# Shaping a nanobody against ApaG

The surface that this nanobody covers on ApaG, a bacterial protein annotated for Co2+/Mg2+ efflux, is made mostly of β-strands, with adjoining loops and a little helix. It mixes valines and a phenylalanine with glycines, polar groups and charged side chains.

Target sequence: MSSSDSDKPSTVPDAMAIHVRPEYAAEHSDPAAWRYVFVYHITIENVGTETAQLFWRHWLIHDPVAGDQEVEGAGVVGQSPVLRPGDSHRYNSFCVLRGPTGHMEGFYHFRRQDGSVFRASIPRFHFNAPPEAVGMLFN

Starting nanobody: QVQLVETGGGLVQPGGSLRLSCTASGFDFILYDMTWYRQAPGKQRELVAVIDILGLGTNYTDSVRGRFTISRDNTKNMVYLQMNSLKPEDTAVYYCNVDGGSSWGQGTQVTVSS

Backbone model:
């Protein structure tokens, strides 16, 4: 629980519950131009016993057409929320792929009040444009 | 190679306005959220504003909210910062970047002095 470095695989539940709901944003997409826009809605809940501040994010993005991307930086959409036990933070953001499918995964980094740091894993989630968006073949 | 070129800085009186521009190249601009940062002498670089890939979602640090507006033009690979009601504490070198990026331009100096 009071690890100084990282969120590691274990039988102990994570301190942060991270829920992601991806969806295709047809109104912002243009498949004819290889532009597939997805929105992802994130809820981060502190299910642990200690207050912690999200201060860093690290995304791994797989686009089978454009290749892999890695994005990291301070906070989430300009915010570094402080989460007390039971607090939640929600936000959404967009991802543009050049293909109709792909996935994201990564980590949030948190700092506790005592200054120790831990990571919360963001499980891989998938983007899928619906069949009509893919420019289905004739026949 | 990522290249970021900031322009539009200058000397301005308190209460004045400036519009900063950033030209981005060397990456697929429309795939990335964009940011403005600033750095005053002897201080750490701080986030000022962020804009999502579509220009629909924005956020600002508290000290500039309501005074600064970030925008982008995806057809020109440009991001802008409209700075109104400038105060002496806004004096800094301003940098744009890809959100999460580690490559920096030279920045553009903004000086607000009476």
């Amino acid at each position: 629980m009071s690890s100084s470095d990282s969120d590691k695989p274990s039988t102990v539940p994570d301190a942060m519950a991270i829920h992601v709901r991806p969806e295709y944003a047809a109104e912002h997409s243009d498949p004819a131009a290889w532009r597939y826009v997805f929105v992802y809605h994130i809820t981060i809940e502190n299910v642990g016993t200690e207050t912690a501040q999200l201060f860093w994010r690290h995304w791994l993005i797989h686009d089978p057409v454009a290749g892999d991307q890695e994005v990291e930086g301070a906070g989430v959409v300009g915010q570094s929320p402080v989460l007390r036990p039971g607090d939640s933070h929600r936000y959404n953001s967009f991802c543009v792929l050049r293909g109709p499918t792909g996935h994201m995964e990564g980590f949030y980094h948190f700092r506790r009040q005592d200054g120790s740091v831990f990571r919360a894993s963001i499980p891989r989630f998938h983007f899928n444009a619906p069949p009509e968006a893919v420019g289905m073949l004739f026949n | 190679q990522v290249q970021l070129v900031e322009t539009g800085g200058g000397l301005v009186q308190p209460g004045g306005s400036l519009r900063l521009s950033c030209t981005a190249s060397g990456f697929d601009f429309i795939l990335y959220d964009m940011t403005w940062y600033r750095q005053a002498p002897g201080k750490q670089r701080e986030l000022v504003a962020v804009i999502d890939i579509l220009g629909l979602g924005t956020n600002y640090t508290d000290s500039v909210r309501g005074r600064f507006t970030i925008s982008r033009d995806n057809t020109k690979n440009m991001v802008y910062l409209q700075m109104n009601s400038l105060k002496p504490e806004d004096t800094a070198v301003y940098y744009c970047n890809v959100d999460g990026g580690s490559s920096w331009g030279q920045g553009t100096q903004v000086t607000v002095s009476s």

All structures here are generated by a model, and every effect on binding is predicted from those interfaces rather than measured. Numbering is sequential along each chain and follows no antibody scheme. Each mutant is made from, and compared with, the reference, meaning the best design so far. Substitutions are always in the nanobody, whose binding loops are CDR1, CDR2 and CDR3.

## D99E

D99E, in CDR3, reduces predicted binding. Glutamate keeps the negative charge but carries it one methylene farther from the backbone. Neither the starting design nor this mutant can be placed reliably on ApaG, so no particular contact explains the loss. D99 stays.

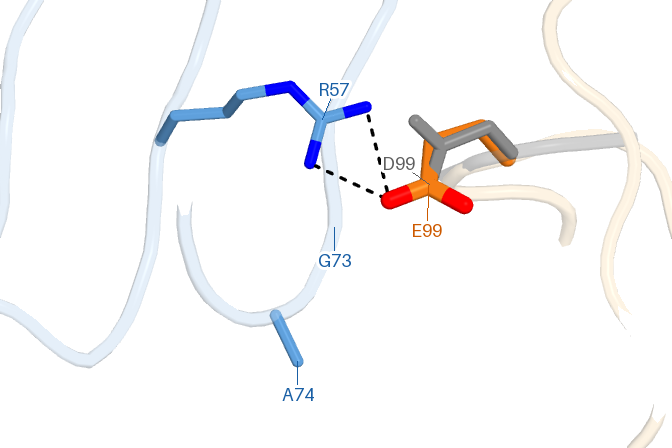
D99E with target R57, G73 and A74, showing the old side chain in gray, the new one in orange and target residues in blue. Only one of the repeated predictions is pictured each time, with dashes for its possible hydrogen bonds; the description keeps to bonds found in a majority of the models.

## G101R

With G101R, predicted binding is essentially unchanged. A long, positive side chain replaces a flexible CDR3 glycine, but the binding orientation remains uncertain. The substitution is not kept.

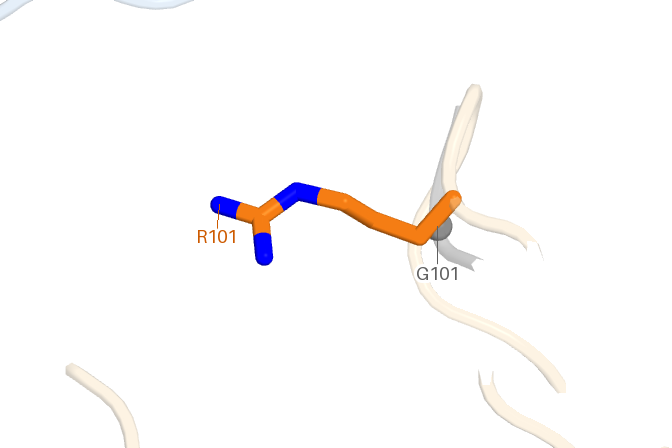
G101R, with the old binder laid onto the new pose and no target residue near enough to draw.

## N59Y

N59Y lowers predicted binding. It exchanges a small CDR2 amide for a bulky aromatic ring, though without a trustworthy pose we cannot say whether size or hydrogen bonding is responsible. The reference keeps N59.

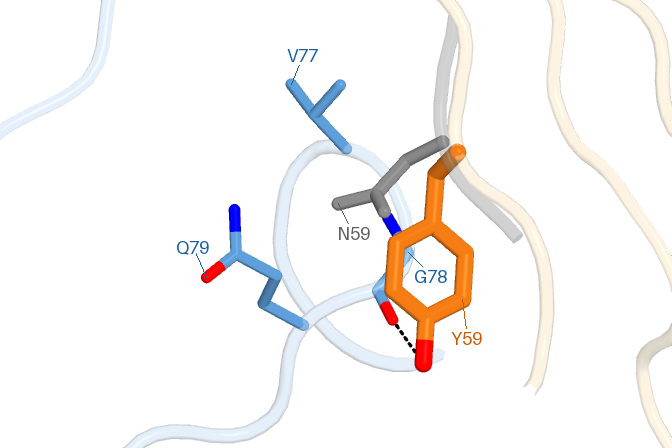
N59Y with target V77, G78 and Q79.

## L56P

For L56P, also in CDR2, predicted binding is reduced. Proline removes leucine's projecting hydrophobic group and restricts the backbone. Either could matter, but the modelled complexes are too uncertain to tell, and L56 is retained.

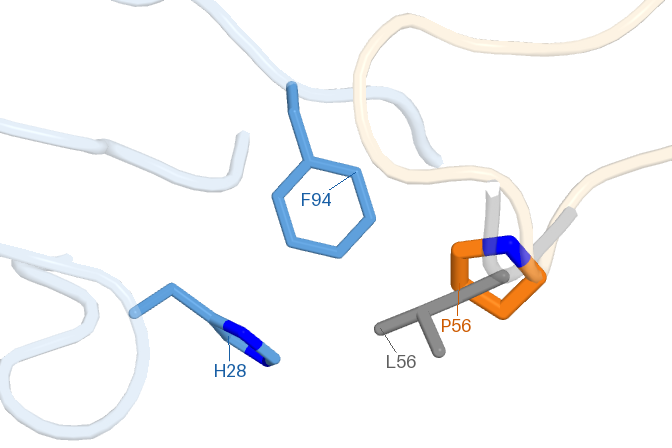
L56P with target H28 and F94.

## Y32L

Y32L, in CDR1, reduces predicted binding. Leucine is hydrophobic but lacks tyrosine's flat ring and hydroxyl. There is no dependable interface to interpret, and the starting design remains the reference.

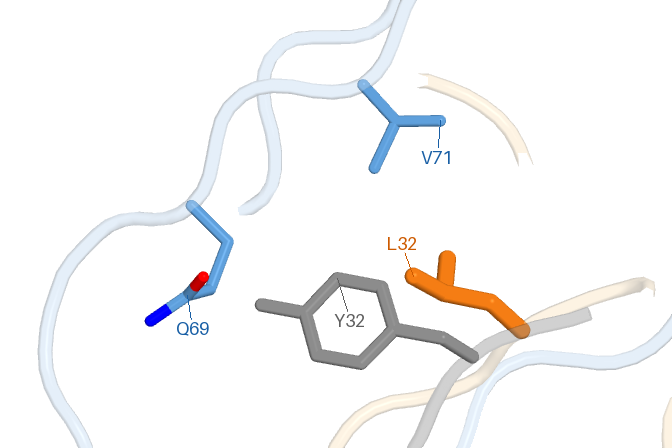
Y32L with target Q69 and V71.

## D33Q+D52E+G100V

Together, D33Q+D52E+G100V greatly improve predicted binding. The nanobody now takes up a well-defined position. In CDR2, E52 hydrogen-bonds to target S93 and rests against target S93 and F94. Q33 in CDR1 only grazes target R57 and S93, while V100 in CDR3 brushes target E70 and V71.

Glutamate reaches farther than aspartate and offers more nonpolar stem, which plausibly suits a serine next to an aromatic ring. However, the substitutions arrive together, so none can take the credit alone. All three enter the new reference.

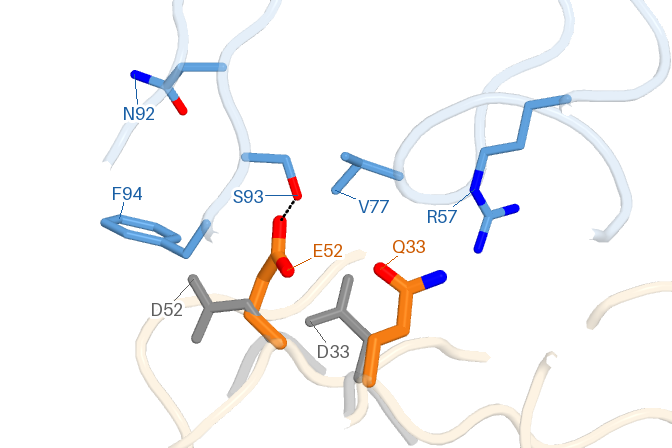
D52E and D33Q with target R57, V77, N92, S93 and F94.

## I30L+Y32F+L54Y

I30L+Y32F+L54Y sharply reduces predicted binding. In CDR1, I30 lies against target R98, whereas L30 finds no lasting partner. Y32 hydrogen-bonds to target Q69 and packs against target V71; F32, lacking the hydroxyl, just leans on that glutamine. In CDR2, Y54 keeps leucine's contact with target R35 and adds a hydrogen bond to it. Elsewhere, binder D99 loses its packing against target G73.

The losses appear to outweigh the new bond, although their individual costs cannot be separated. The mutant is discarded.

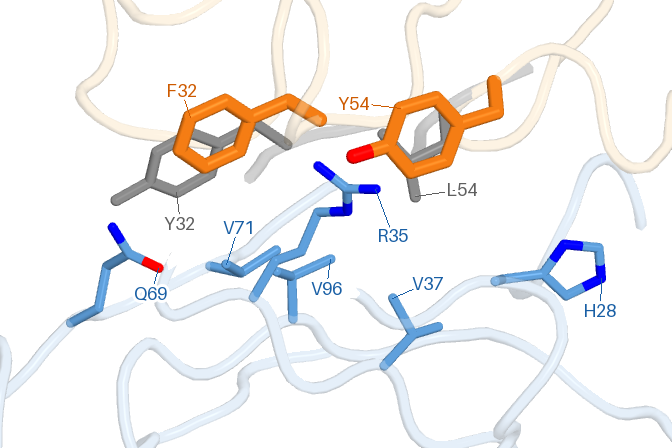
L54Y and Y32F with target H28, R35, V37, Q69, V71 and V96.

## L31T

L31T improves predicted binding. In CDR1, L31 touches target V96 and R98, while the smaller threonine keeps only the valine contact. Meanwhile, binder Q33 gains a hydrogen bond to target R57. A compact side chain may let the loop settle so that a neighbour engages better. T31 is carried forward.

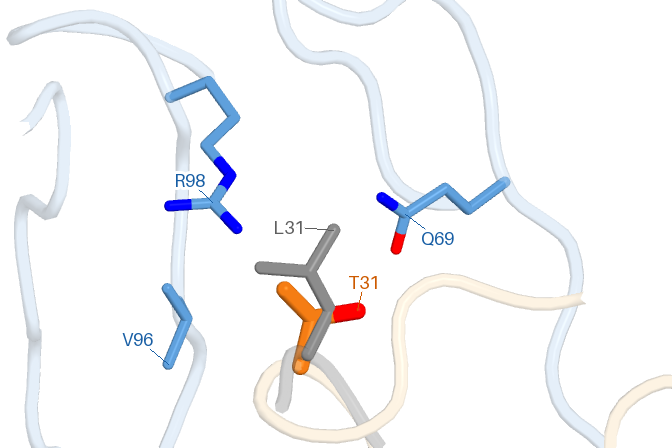
L31T with target Q69, V96 and R98.

## Y32N

With Y32N, predicted binding falls. Tyrosine's packing against target V71 gives way to a hydrogen bond from asparagine to target Q69. Covering the valine seems worth more than this polar contact. Since leucine also fared worse in the starting design, the ring's shape or its hydroxyl may matter beyond hydrophobicity. Y32 stays.

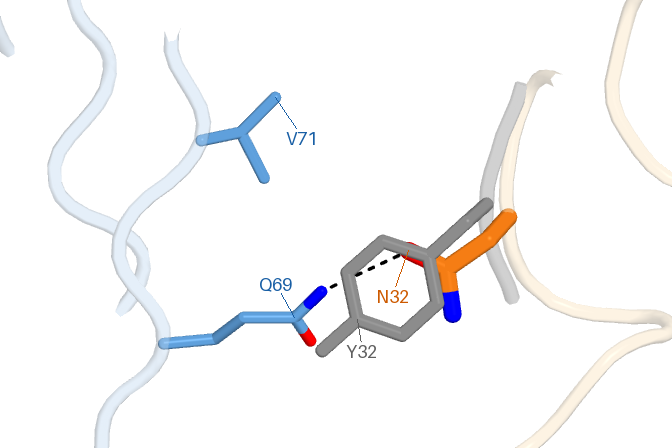
Y32N with target Q69 and V71.

## I53P

I53P, in CDR2, yields improved predicted binding. Isoleucine contacts target F94 and V96, and proline retains only the latter, so the contacts alone do not explain the gain. One possibility is that proline holds the loop in a shape suited to this surface. This mutant becomes the reference.

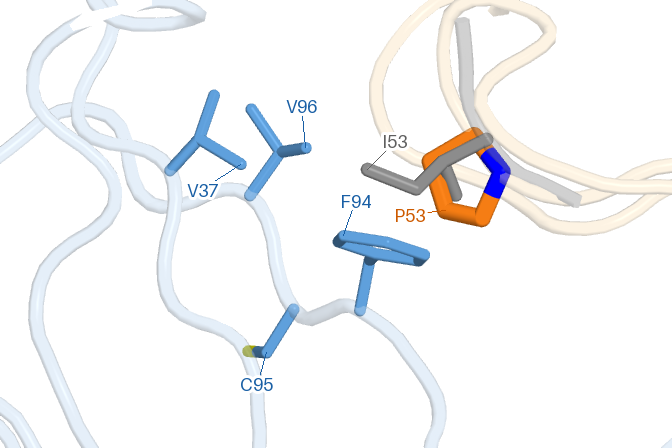
I53P with target V37, F94, C95 and V96.

## V50M

V50M causes a large reduction in predicted binding. Both side chains meet target V77 from CDR2, but in the mutant, binder Y32 no longer rests against target Q69. The longer, more flexible methionine may fit poorly where valine suffices, shifting other parts of the interface. V50 is kept.

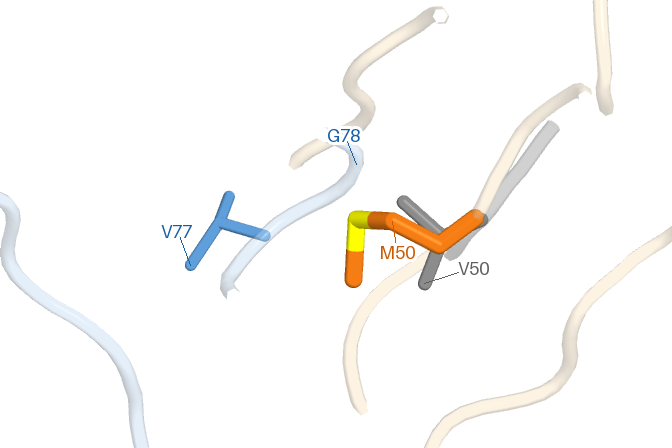
V50M with target V77 and G78.

## E52I

After E52I, predicted binding is much reduced. Glutamate packs against target V77, S93 and F94 and hydrogen-bonds to the serine. Isoleucine keeps the hydrophobic neighbours but loses the serine entirely, and binder P53 parts from target V96.

New contacts, from binder V50 to target G78 and from binder L54 to target V37, do not compensate. The site appears to need a polar tip as well as a nonpolar stem, and E52 remains.

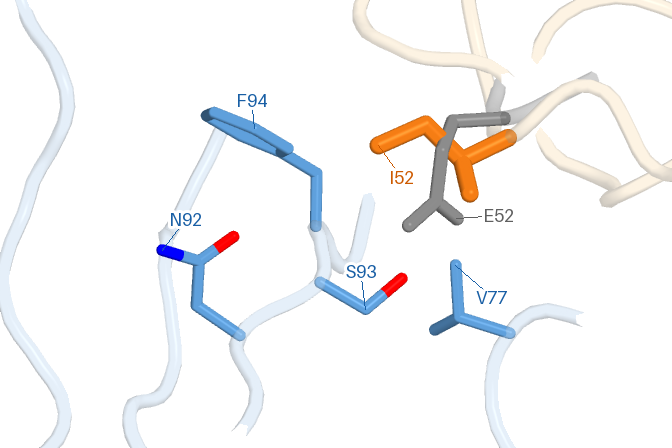
E52I with target V77, N92, S93 and F94.

## D28S

D28S reduces predicted binding. The CDR1 aspartate forms a salt bridge with target R98, whereas neutral serine makes no consistent contact. Binder L47, in the framework, gains packing against target A74, while binder L54 loses it against target V96. Removal of the charge pair is the simplest explanation, and the reference keeps D28.

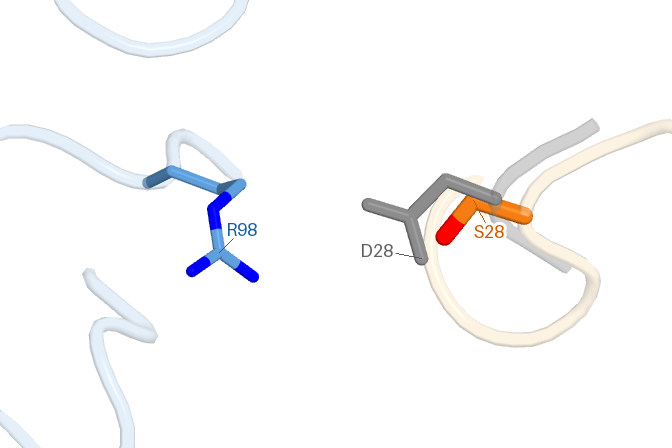
D28S with target R98.

## V50Y+E52T+N59Y

V50Y+E52T+N59Y strongly reduces predicted binding. In the reference, these CDR2 residues all gather around target V77. N59 hydrogen-bonds to its backbone, and E52 also engages target S93 and F94. The mutant no longer has a reliable binding orientation.

The tyrosines could crowd this patch, and threonine may be too short to replace glutamate, but there is no dependable structure against which to check either idea. None of the substitutions is kept.

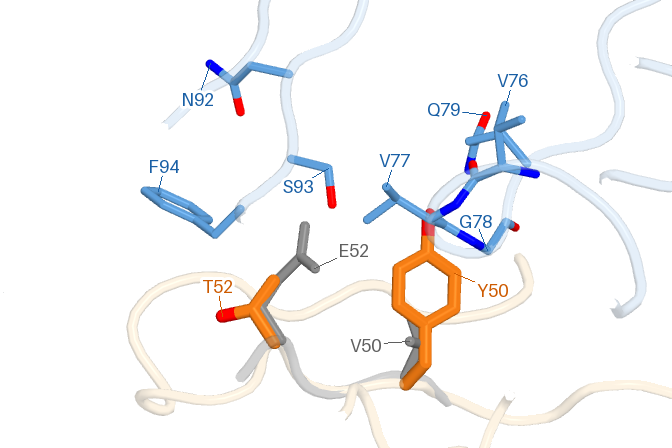
E52T and V50Y, with the mutant laid onto the earlier design's pose beside target V76, V77, G78, Q79, N92, S93 and F94.

## T31G+L54W+D99S

With T31G+L54W+D99S, predicted binding is greatly reduced. G31 gives up threonine's contact with target V96. W54 still meets target R35 but also loses that valine. D99 forms a salt bridge with target R57 and packs against target E72 and G73; S99 loses the packing and offers the arginine only a hydrogen bond. Its backbone hydrogen bond to the backbone of target E72 survives, as it needs no particular side chain.

Binder Y32, P53 and N59 also lose packing against target Q69, V96 and V77, respectively. This widespread loosening cannot be assigned to one substitution, and the reference stands.

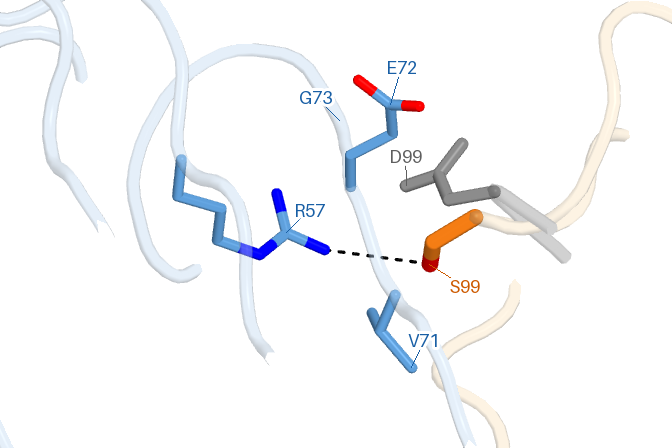
D99S with target R57, V71, E72 and G73.

## The resulting design

The best design overall carries L31T+D33Q+D52E+I53P+G100V. Its predicted binding is greatly improved over the start, and its interface is modelled with confidence.

Final sequence: QVQLVETGGGLVQPGGSLRLSCTASGFDFITYQMTWYRQAPGKQRELVAVIEPLGLGTNYTDSVRGRFTISRDNTKNMVYLQMNSLKPEDTAVYYCNVDVGSSWGQGTQVTVSS

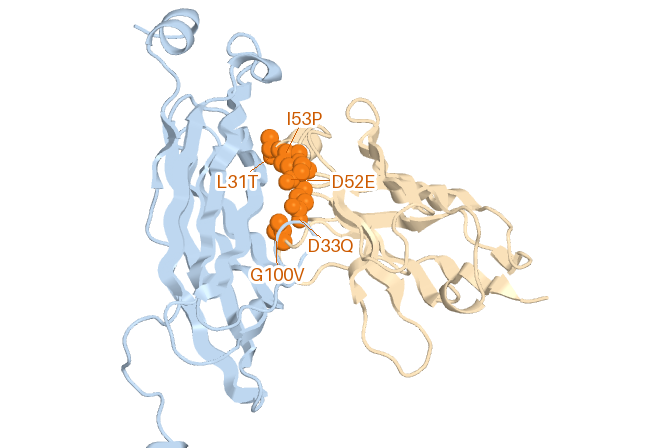
The whole final complex, with ApaG in pale blue, the nanobody in pale orange and side chains that differ from the start as orange spheres.

## What ApaG wants from a binder

The predictions favor a CDR2 that fits closely over target V77, F94 and V96. Around target V77, that means compact V50, an E52 able to hydrogen-bond to target S93, and an N59 amide that reaches the target backbone. Proline is preferred to isoleucine at binder position 53. Binder L54 covers target R35 and V96, and binder L56 covers target H28 and F94.

In CDR1, they favor a small side chain such as T31 against target V96 and tyrosine at position 32 across target Q69 and V71. Binder aspartates supply charge complementarity: D28 pairs with target R98, which binder I30 also touches, and D99 pairs with target R57.

The predictions argue against extra bulk at binder positions 50 and 59, a purely hydrophobic residue at 52, and removal of the ring at 32 or the charge at 28. Proline is no general remedy, having fared worse at 56 in the starting design, as did a longer acid at 99. Finally, a new hydrogen bond is not favored here when it comes with the loss of the packing supplied by Y32.